Nanobody variants against a mycobacterial YbaB/EbfC protein

The target is a YbaB/EbfC DNA-binding family protein from Mycobacteriaceae.

Target sequence: MNPRLDEQRDLTVALNEQIASLSVTVSAPDGSVSVQVNGWGAITGLELGDRAYRRGAEALAVQIVDVAQAAAKVVAERQAFLLNEFAERAARLRDKPE

Starting nanobody, numbered sequentially along the chain: DVQLVESGGGLVQPGGSLRLSCAASGFTLRDYSLGWFRQAPGKEREFIGAISRRKGFEYYADSEQGRFTISRDNSKNTLYLQMNSLRPEDTAVYYCAKRKGLGPLSVLPGMYDYWGQGTLVTVSS

All structures and binding effects described here are computed predictions, and none is a measurement.

Round 1 makes Glu58Leu in the binder's CDR2, where Glu58 shares a backbone-to-backbone hydrogen bond with target Ser27. The complex bearing Glu58Leu is predicted to be tighter than the starting one, and the variant becomes the baseline. Leu58 keeps the same bond, so the listed contacts do not explain the gain. A nonpolar side chain may simply sit better than a polar one near target Ala28 and Pro29.

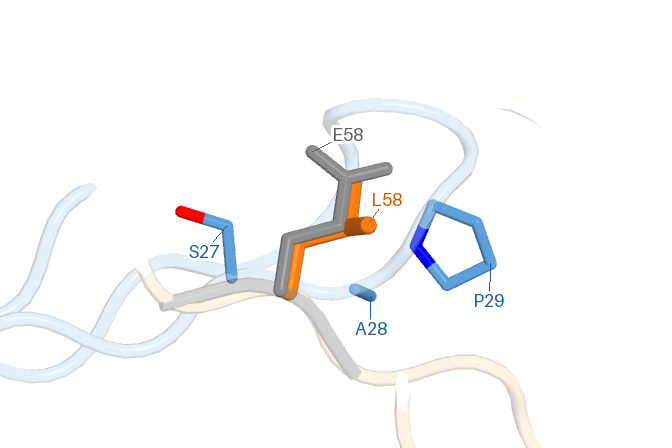
Glu58Leu beside target Ser27, Ala28 and Pro29, with the old side chain in gray, the new one in orange and target residues in blue. The close-ups each come from a single predicted structure, whose polar contacts are dashed; some don't hold up in repeat predictions, and the text doesn't count them.

Round 2 makes Ser106Asn in CDR3, where Ser106 hydrogen-bonds to Glu77 on a target helix. Predicted binding after Ser106Asn is far worse than that of the baseline, and the mutation is dropped. Asn106 still bonds to Glu77, but binder Val107 loses its backbone hydrogen bond to that residue, and binder Leu108 no longer rests against it. The longer side chain probably displaces the neighboring stretch of loop.

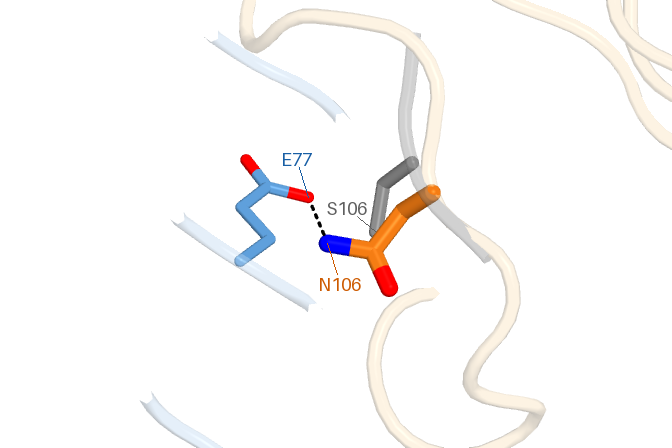
Ser106Asn beside target Glu77.

Round 3 makes Gly56Thr+Phe57Tyr in CDR2. Gly56 only grazes target Ser27 and Pro29, while Phe57 lies against target Val26, Ala28, Asp66, Val67 and Ala70. The variant shows far poorer predicted binding and is dropped. It cannot be placed reliably on the target, so there are no new contacts to read. Glycine permits tight turns that threonine may strain, but this round alone cannot separate the two mutations.

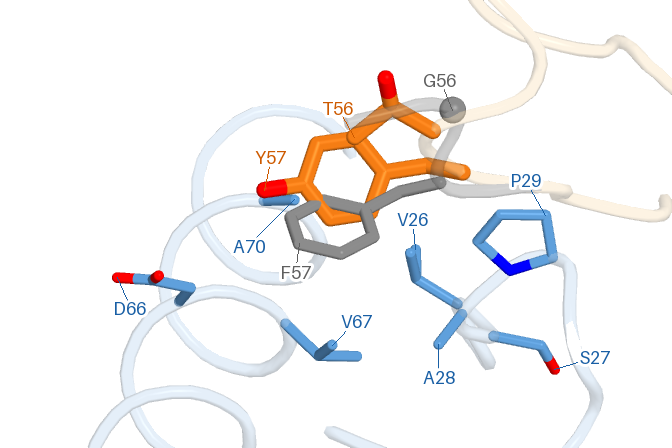
Gly56Thr+Phe57Tyr with target Val26 through Pro29, Asp66, Val67 and Ala70.

Round 4 makes Leu105Arg in CDR3, where Leu105 rests against target Val74. The complex bearing Leu105Arg is expected to be far looser, so the baseline stands. No dependable bound arrangement emerges. A long, positively charged side chain is plausibly hard to fit against this nonpolar part of the helix.

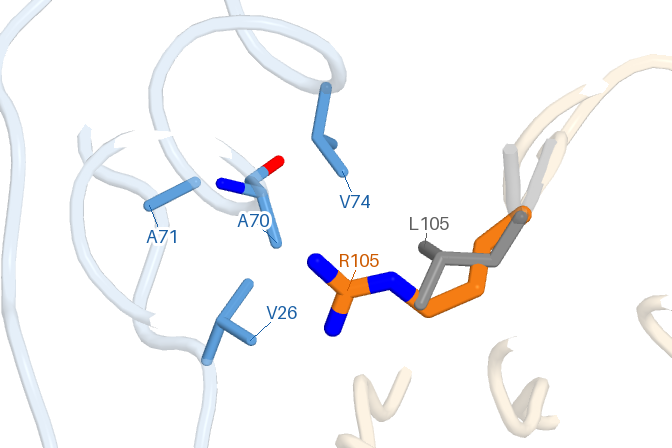
Leu105Arg, overlaid on the baseline's pose, with target Val26, Ala70, Ala71 and Val74.

Round 5 makes Leu108His in CDR3, where Leu108 contacts target Glu77 and Phe81. Computed binding after Leu108His is better than that of the baseline, and the mutation is carried forward. His108 touches the same residues, while the backbone bond from binder Val107 to Glu77 is lost, so the contacts offer no clear explanation. A ring that is both aromatic and polar may suit a spot between a phenyl ring and a carboxylate.

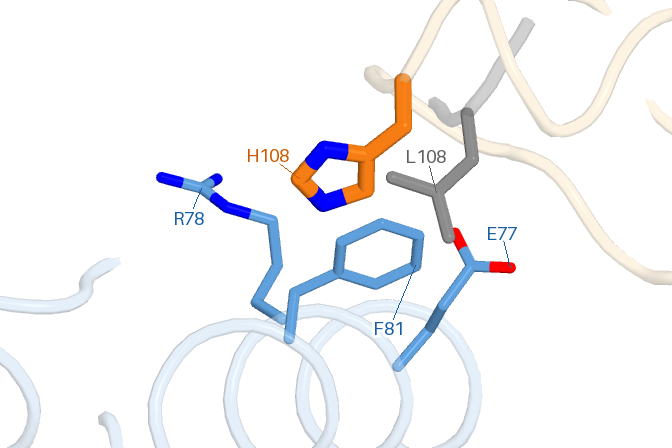
Leu108His with target Glu77, Arg78 and Phe81.

Round 6 makes Gly56Leu, replacing the CDR2 glycine that skims target Ser27 and Pro29. The Gly56Leu variant shows far poorer modelled binding and is set aside. Its position on the target is uncertain. Because the mutation stands alone, it suggests that this position lacks room for a side chain or needs a backbone shape that glycine allows. Either could also account for round 3.

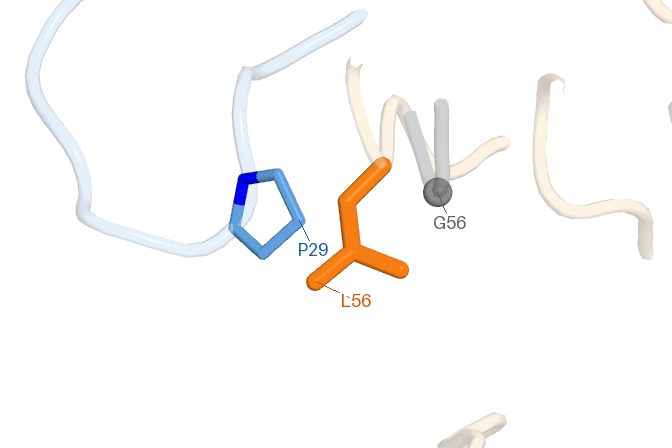
Gly56Leu beside target Pro29.

Round 7 makes Met111Trp in CDR3, where Met111 has only a glancing contact with target Glu77. The complex bearing Met111Trp is predicted to be looser than the baseline's, and methionine stays. Trp111 is just as marginal against Glu77, and binder Val107 regains its backbone bond to that residue. These contacts do not account for the loss, though the rigid, bulky indole may fit the loop less well.

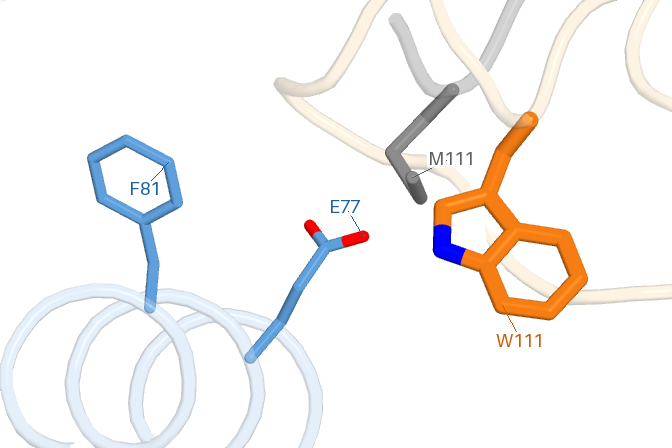
Met111Trp with target Glu77 and Phe81.

Round 8 makes Ser106His, replacing the serine that hydrogen-bonds to target Glu77. Binding after Ser106His is computed to be far worse than that of the baseline, which is retained. His106 keeps the bond and also presses against Glu77, so lost contacts are not the explanation. Taken with Ser106Asn, the result suggests that small size matters here as well as the ability to hydrogen-bond.

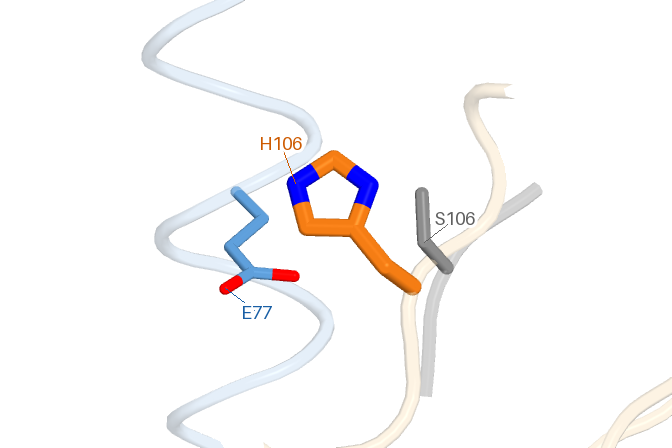
Ser106His beside target Glu77.

Round 9 makes Phe57Tyr+Leu105Asp. Phe57 covers target Val26, Ala28, Asp66, Val67 and Ala70, and in this baseline Leu105 contacts target Val26 and Val74. The variant shows essentially unchanged predicted binding and is not adopted. Tyr57 keeps the ring's contacts, reaches target Pro29 and hydrogen-bonds to Asp66, against which binder Lys55 now also rests. Asp105 only brushes target Val74 and Glu77. Gains at one position may offset losses at the other, or both mutations may be nearly neutral.

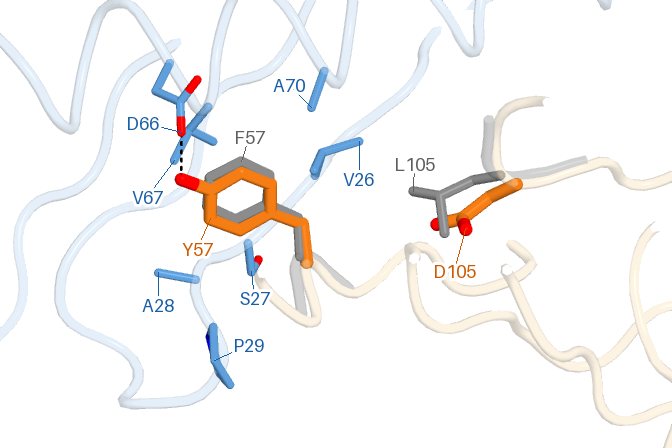
Phe57Tyr+Leu105Asp with target Val26 through Pro29, Asp66, Val67 and Ala70.

Round 10 makes Leu102Ser+Gly110Glu in CDR3, where neither original residue has a lasting contact with the target. The complex bearing the pair is predicted to be tighter, and both mutations join the baseline. Ser102 still makes no consistent contact, and Glu110 only grazes target Phe81. Binder His108, however, gains a hydrogen bond to target Glu77 and a contact with target Arg78. The benefit may be indirect, through the way the loop settles, and cannot be assigned to either mutation alone.

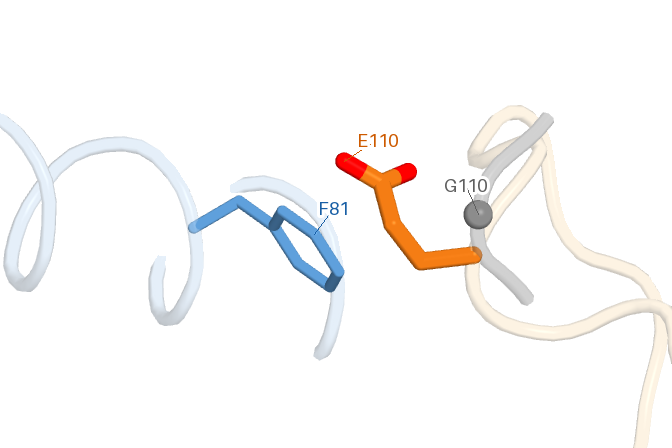
Gly110Glu beside target Phe81.

Round 11 makes Val107Tyr+His108Ile. Val107 leans on target Arg78, while His108 hydrogen-bonds to target Glu77 and lies against Glu77, Arg78 and Phe81. Predicted binding after the pair is worse than that of the baseline, and both are dropped. Tyr107 still meets Arg78, but Ile108 loses that contact and the hydrogen bond, and binder Met111 comes away from Phe81. Losing histidine's polar ring is a plausible cause, although the tyrosine may contribute.

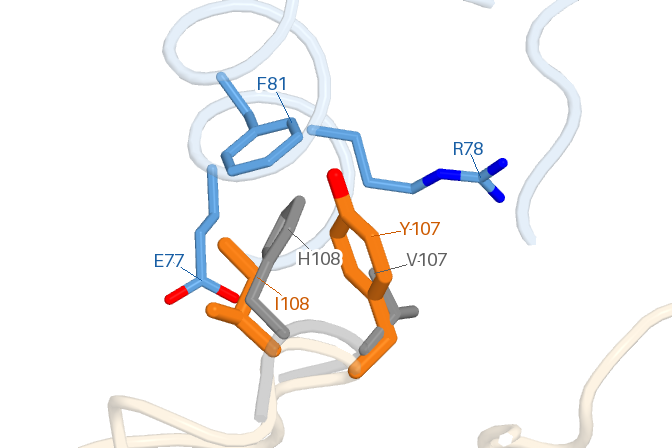
Val107Tyr+His108Ile with target Glu77, Arg78 and Phe81.

Round 12 makes Phe57His+Arg99Lys. Phe57 occupies the patch formed by target Val26, Ala28, Asp66, Val67 and Ala70, and Arg99 in CDR3 forms a salt bridge with target Glu77. The variant shows far poorer computed binding and is discarded. His57 hydrogen-bonds to Asp66 but gives up Ala28 and Val67, and Lys99 has no persistent target contact. Binder His108 lets go of Glu77 and binder Leu105 of Val26, despite added contacts by binder Lys55, Pro104 and Glu110. Both reduced nonpolar coverage and the disruption around Glu77 could be responsible.

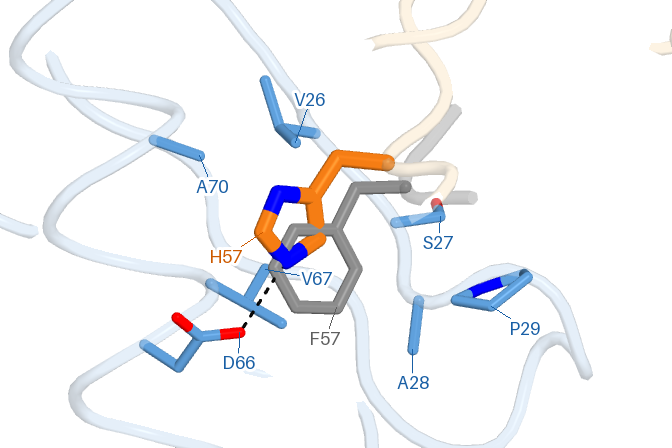
Phe57His with target Val26 through Pro29, Asp66, Val67 and Ala70.

Round 13 makes Leu58Gln. In this baseline, Leu58 rests against target Pro29 as well as pairing its backbone with target Ser27. The complex bearing Leu58Gln is expected to be looser, so leucine stays. Gln58 holds the backbone bond but loses Pro29. Since both glutamine and glutamate trail leucine, its advantage probably comes from nonpolar character and not merely from the absence of charge.

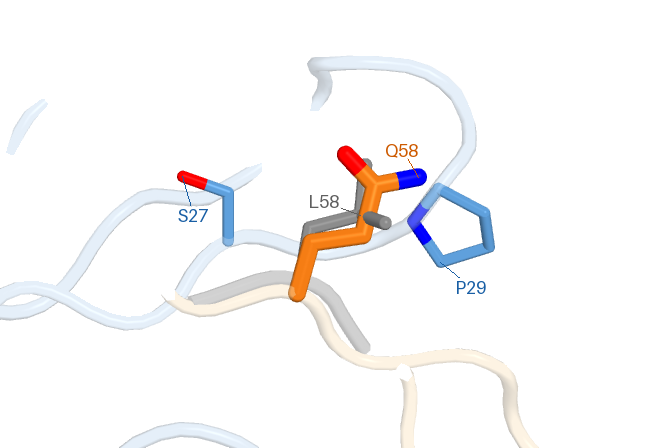
Leu58Gln with target Ser27 and Pro29.

Round 14 makes Gly56Ala+Tyr59Arg in CDR2. Gly56 lightly touches target Ser27 and Pro29, while Tyr59 lies on target Val24 and Val74 and hydrogen-bonds to target Arg78. Modelled binding after the pair is far worse than that of the baseline, and neither is kept. The variant has no trustworthy placement on the target. Arg59 would put a positive charge near Arg78 and remove a ring from the valines, but losing Gly56 may be enough by itself.

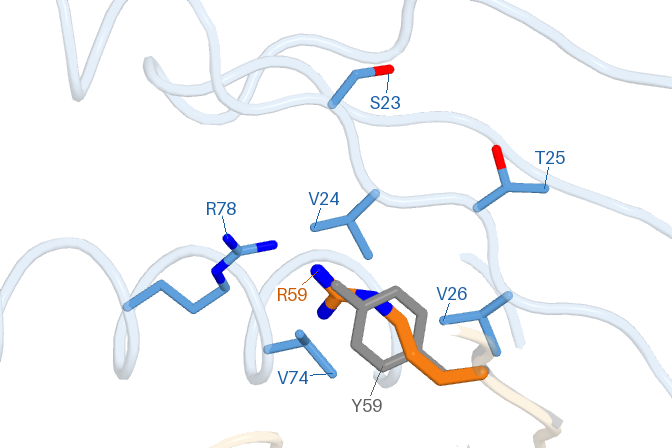
Tyr59Arg, overlaid on the baseline's pose, with target Ser23 through Val26, Val74 and Arg78.

Round 15 makes His108Leu, returning to the starting residue where His108 hydrogen-bonds to target Glu77 and contacts Glu77, Arg78 and Phe81. The His108Leu variant shows poorer predicted binding, and histidine is retained. Leu108 touches only Glu77 and Phe81, with no hydrogen bond. Binder Arg99 loses its salt bridge and binder Met111 its contact with Phe81, although binder Tyr59 gains target Val26 and binder Val107 recovers its backbone bond to Glu77. As in round 5, a polar ring appears to suit this spot better than an aliphatic side chain.

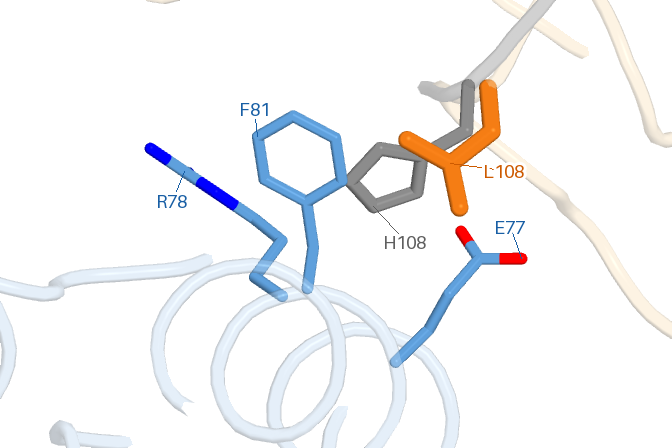
His108Leu with target Glu77, Arg78 and Phe81.

Round 16 makes Phe57Tyr alone, at the ring that sits on target Val26, Ala28, Asp66, Val67 and Ala70. The complex bearing Phe57Tyr is predicted to be about as tight as the baseline's, and phenylalanine stays. Tyr57 gains a hydrogen bond to Asp66 and loses Ala70, which may be an even trade. This points toward Gly56Thr as the problem in round 3 and suggests that Leu105Asp costs little in round 9, although the baselines differ.

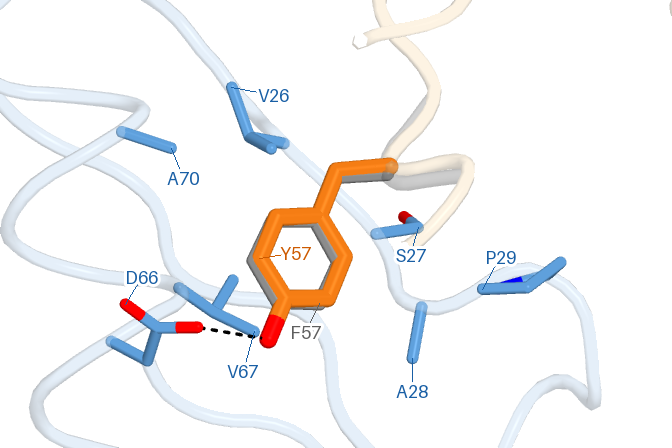
Phe57Tyr with target Val26 through Pro29, Asp66, Val67 and Ala70.

The best design overall carries Glu58Leu+Leu102Ser+Leu108His+Gly110Glu. It is predicted to bind far better than the starting nanobody, and its interface is modelled with confidence.

Final sequence: DVQLVESGGGLVQPGGSLRLSCAASGFTLRDYSLGWFRQAPGKEREFIGAISRRKGFLYYADSEQGRFTISRDNSKNTLYLQMNSLRPEDTAVYYCAKRKGSGPLSVHPEMYDYWGQGTLVTVSS

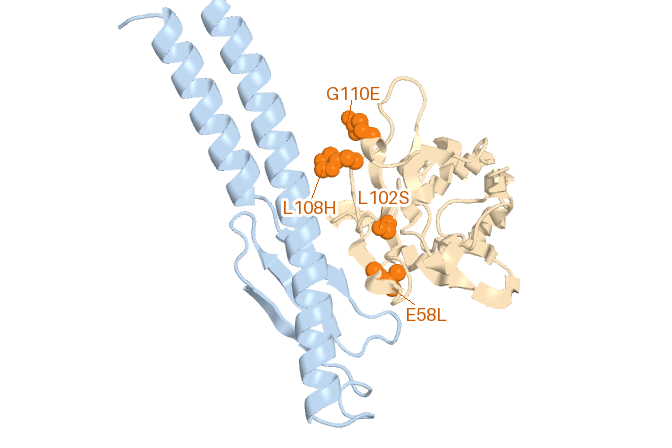
The whole final complex, with the target in pale blue, the binder in pale orange and side chains that differ from the start as orange spheres.

The predictions favor a binder whose CDR2 covers the largely nonpolar surface between the target's strand around Val26 and its helix around Ala70. Binder position 57 takes phenylalanine or tyrosine about equally well. Position 58 pairs its backbone with target Ser27 and does best with nonpolar leucine beside target Pro29, and position 56 favors glycine. Binder Lys55 forms a salt bridge with target Asp66, and binder Tyr59 spans target Val24, Val74 and Arg78, though neither is mutated on its own.

In CDR3, the predictions favor polar partners around target Glu77: binder Arg99 for the salt bridge, a small serine at 106, and a histidine at 108 that also meets target Arg78 and Phe81. Binder Pro104, Leu105, Val107 and Met111 add nonpolar contacts along the helix, and Ser102 and Glu110 are favored as a pair despite little direct contact. The predictions argue against replacing the binder's Gly56, enlarging Ser106, or using glutamate or glutamine at 58, arginine at 105, an aliphatic residue at 108 or tryptophan at 111. His57, Arg59, Lys99 and Tyr107 appear only in poorer double mutants, so their individual effects remain uncertain.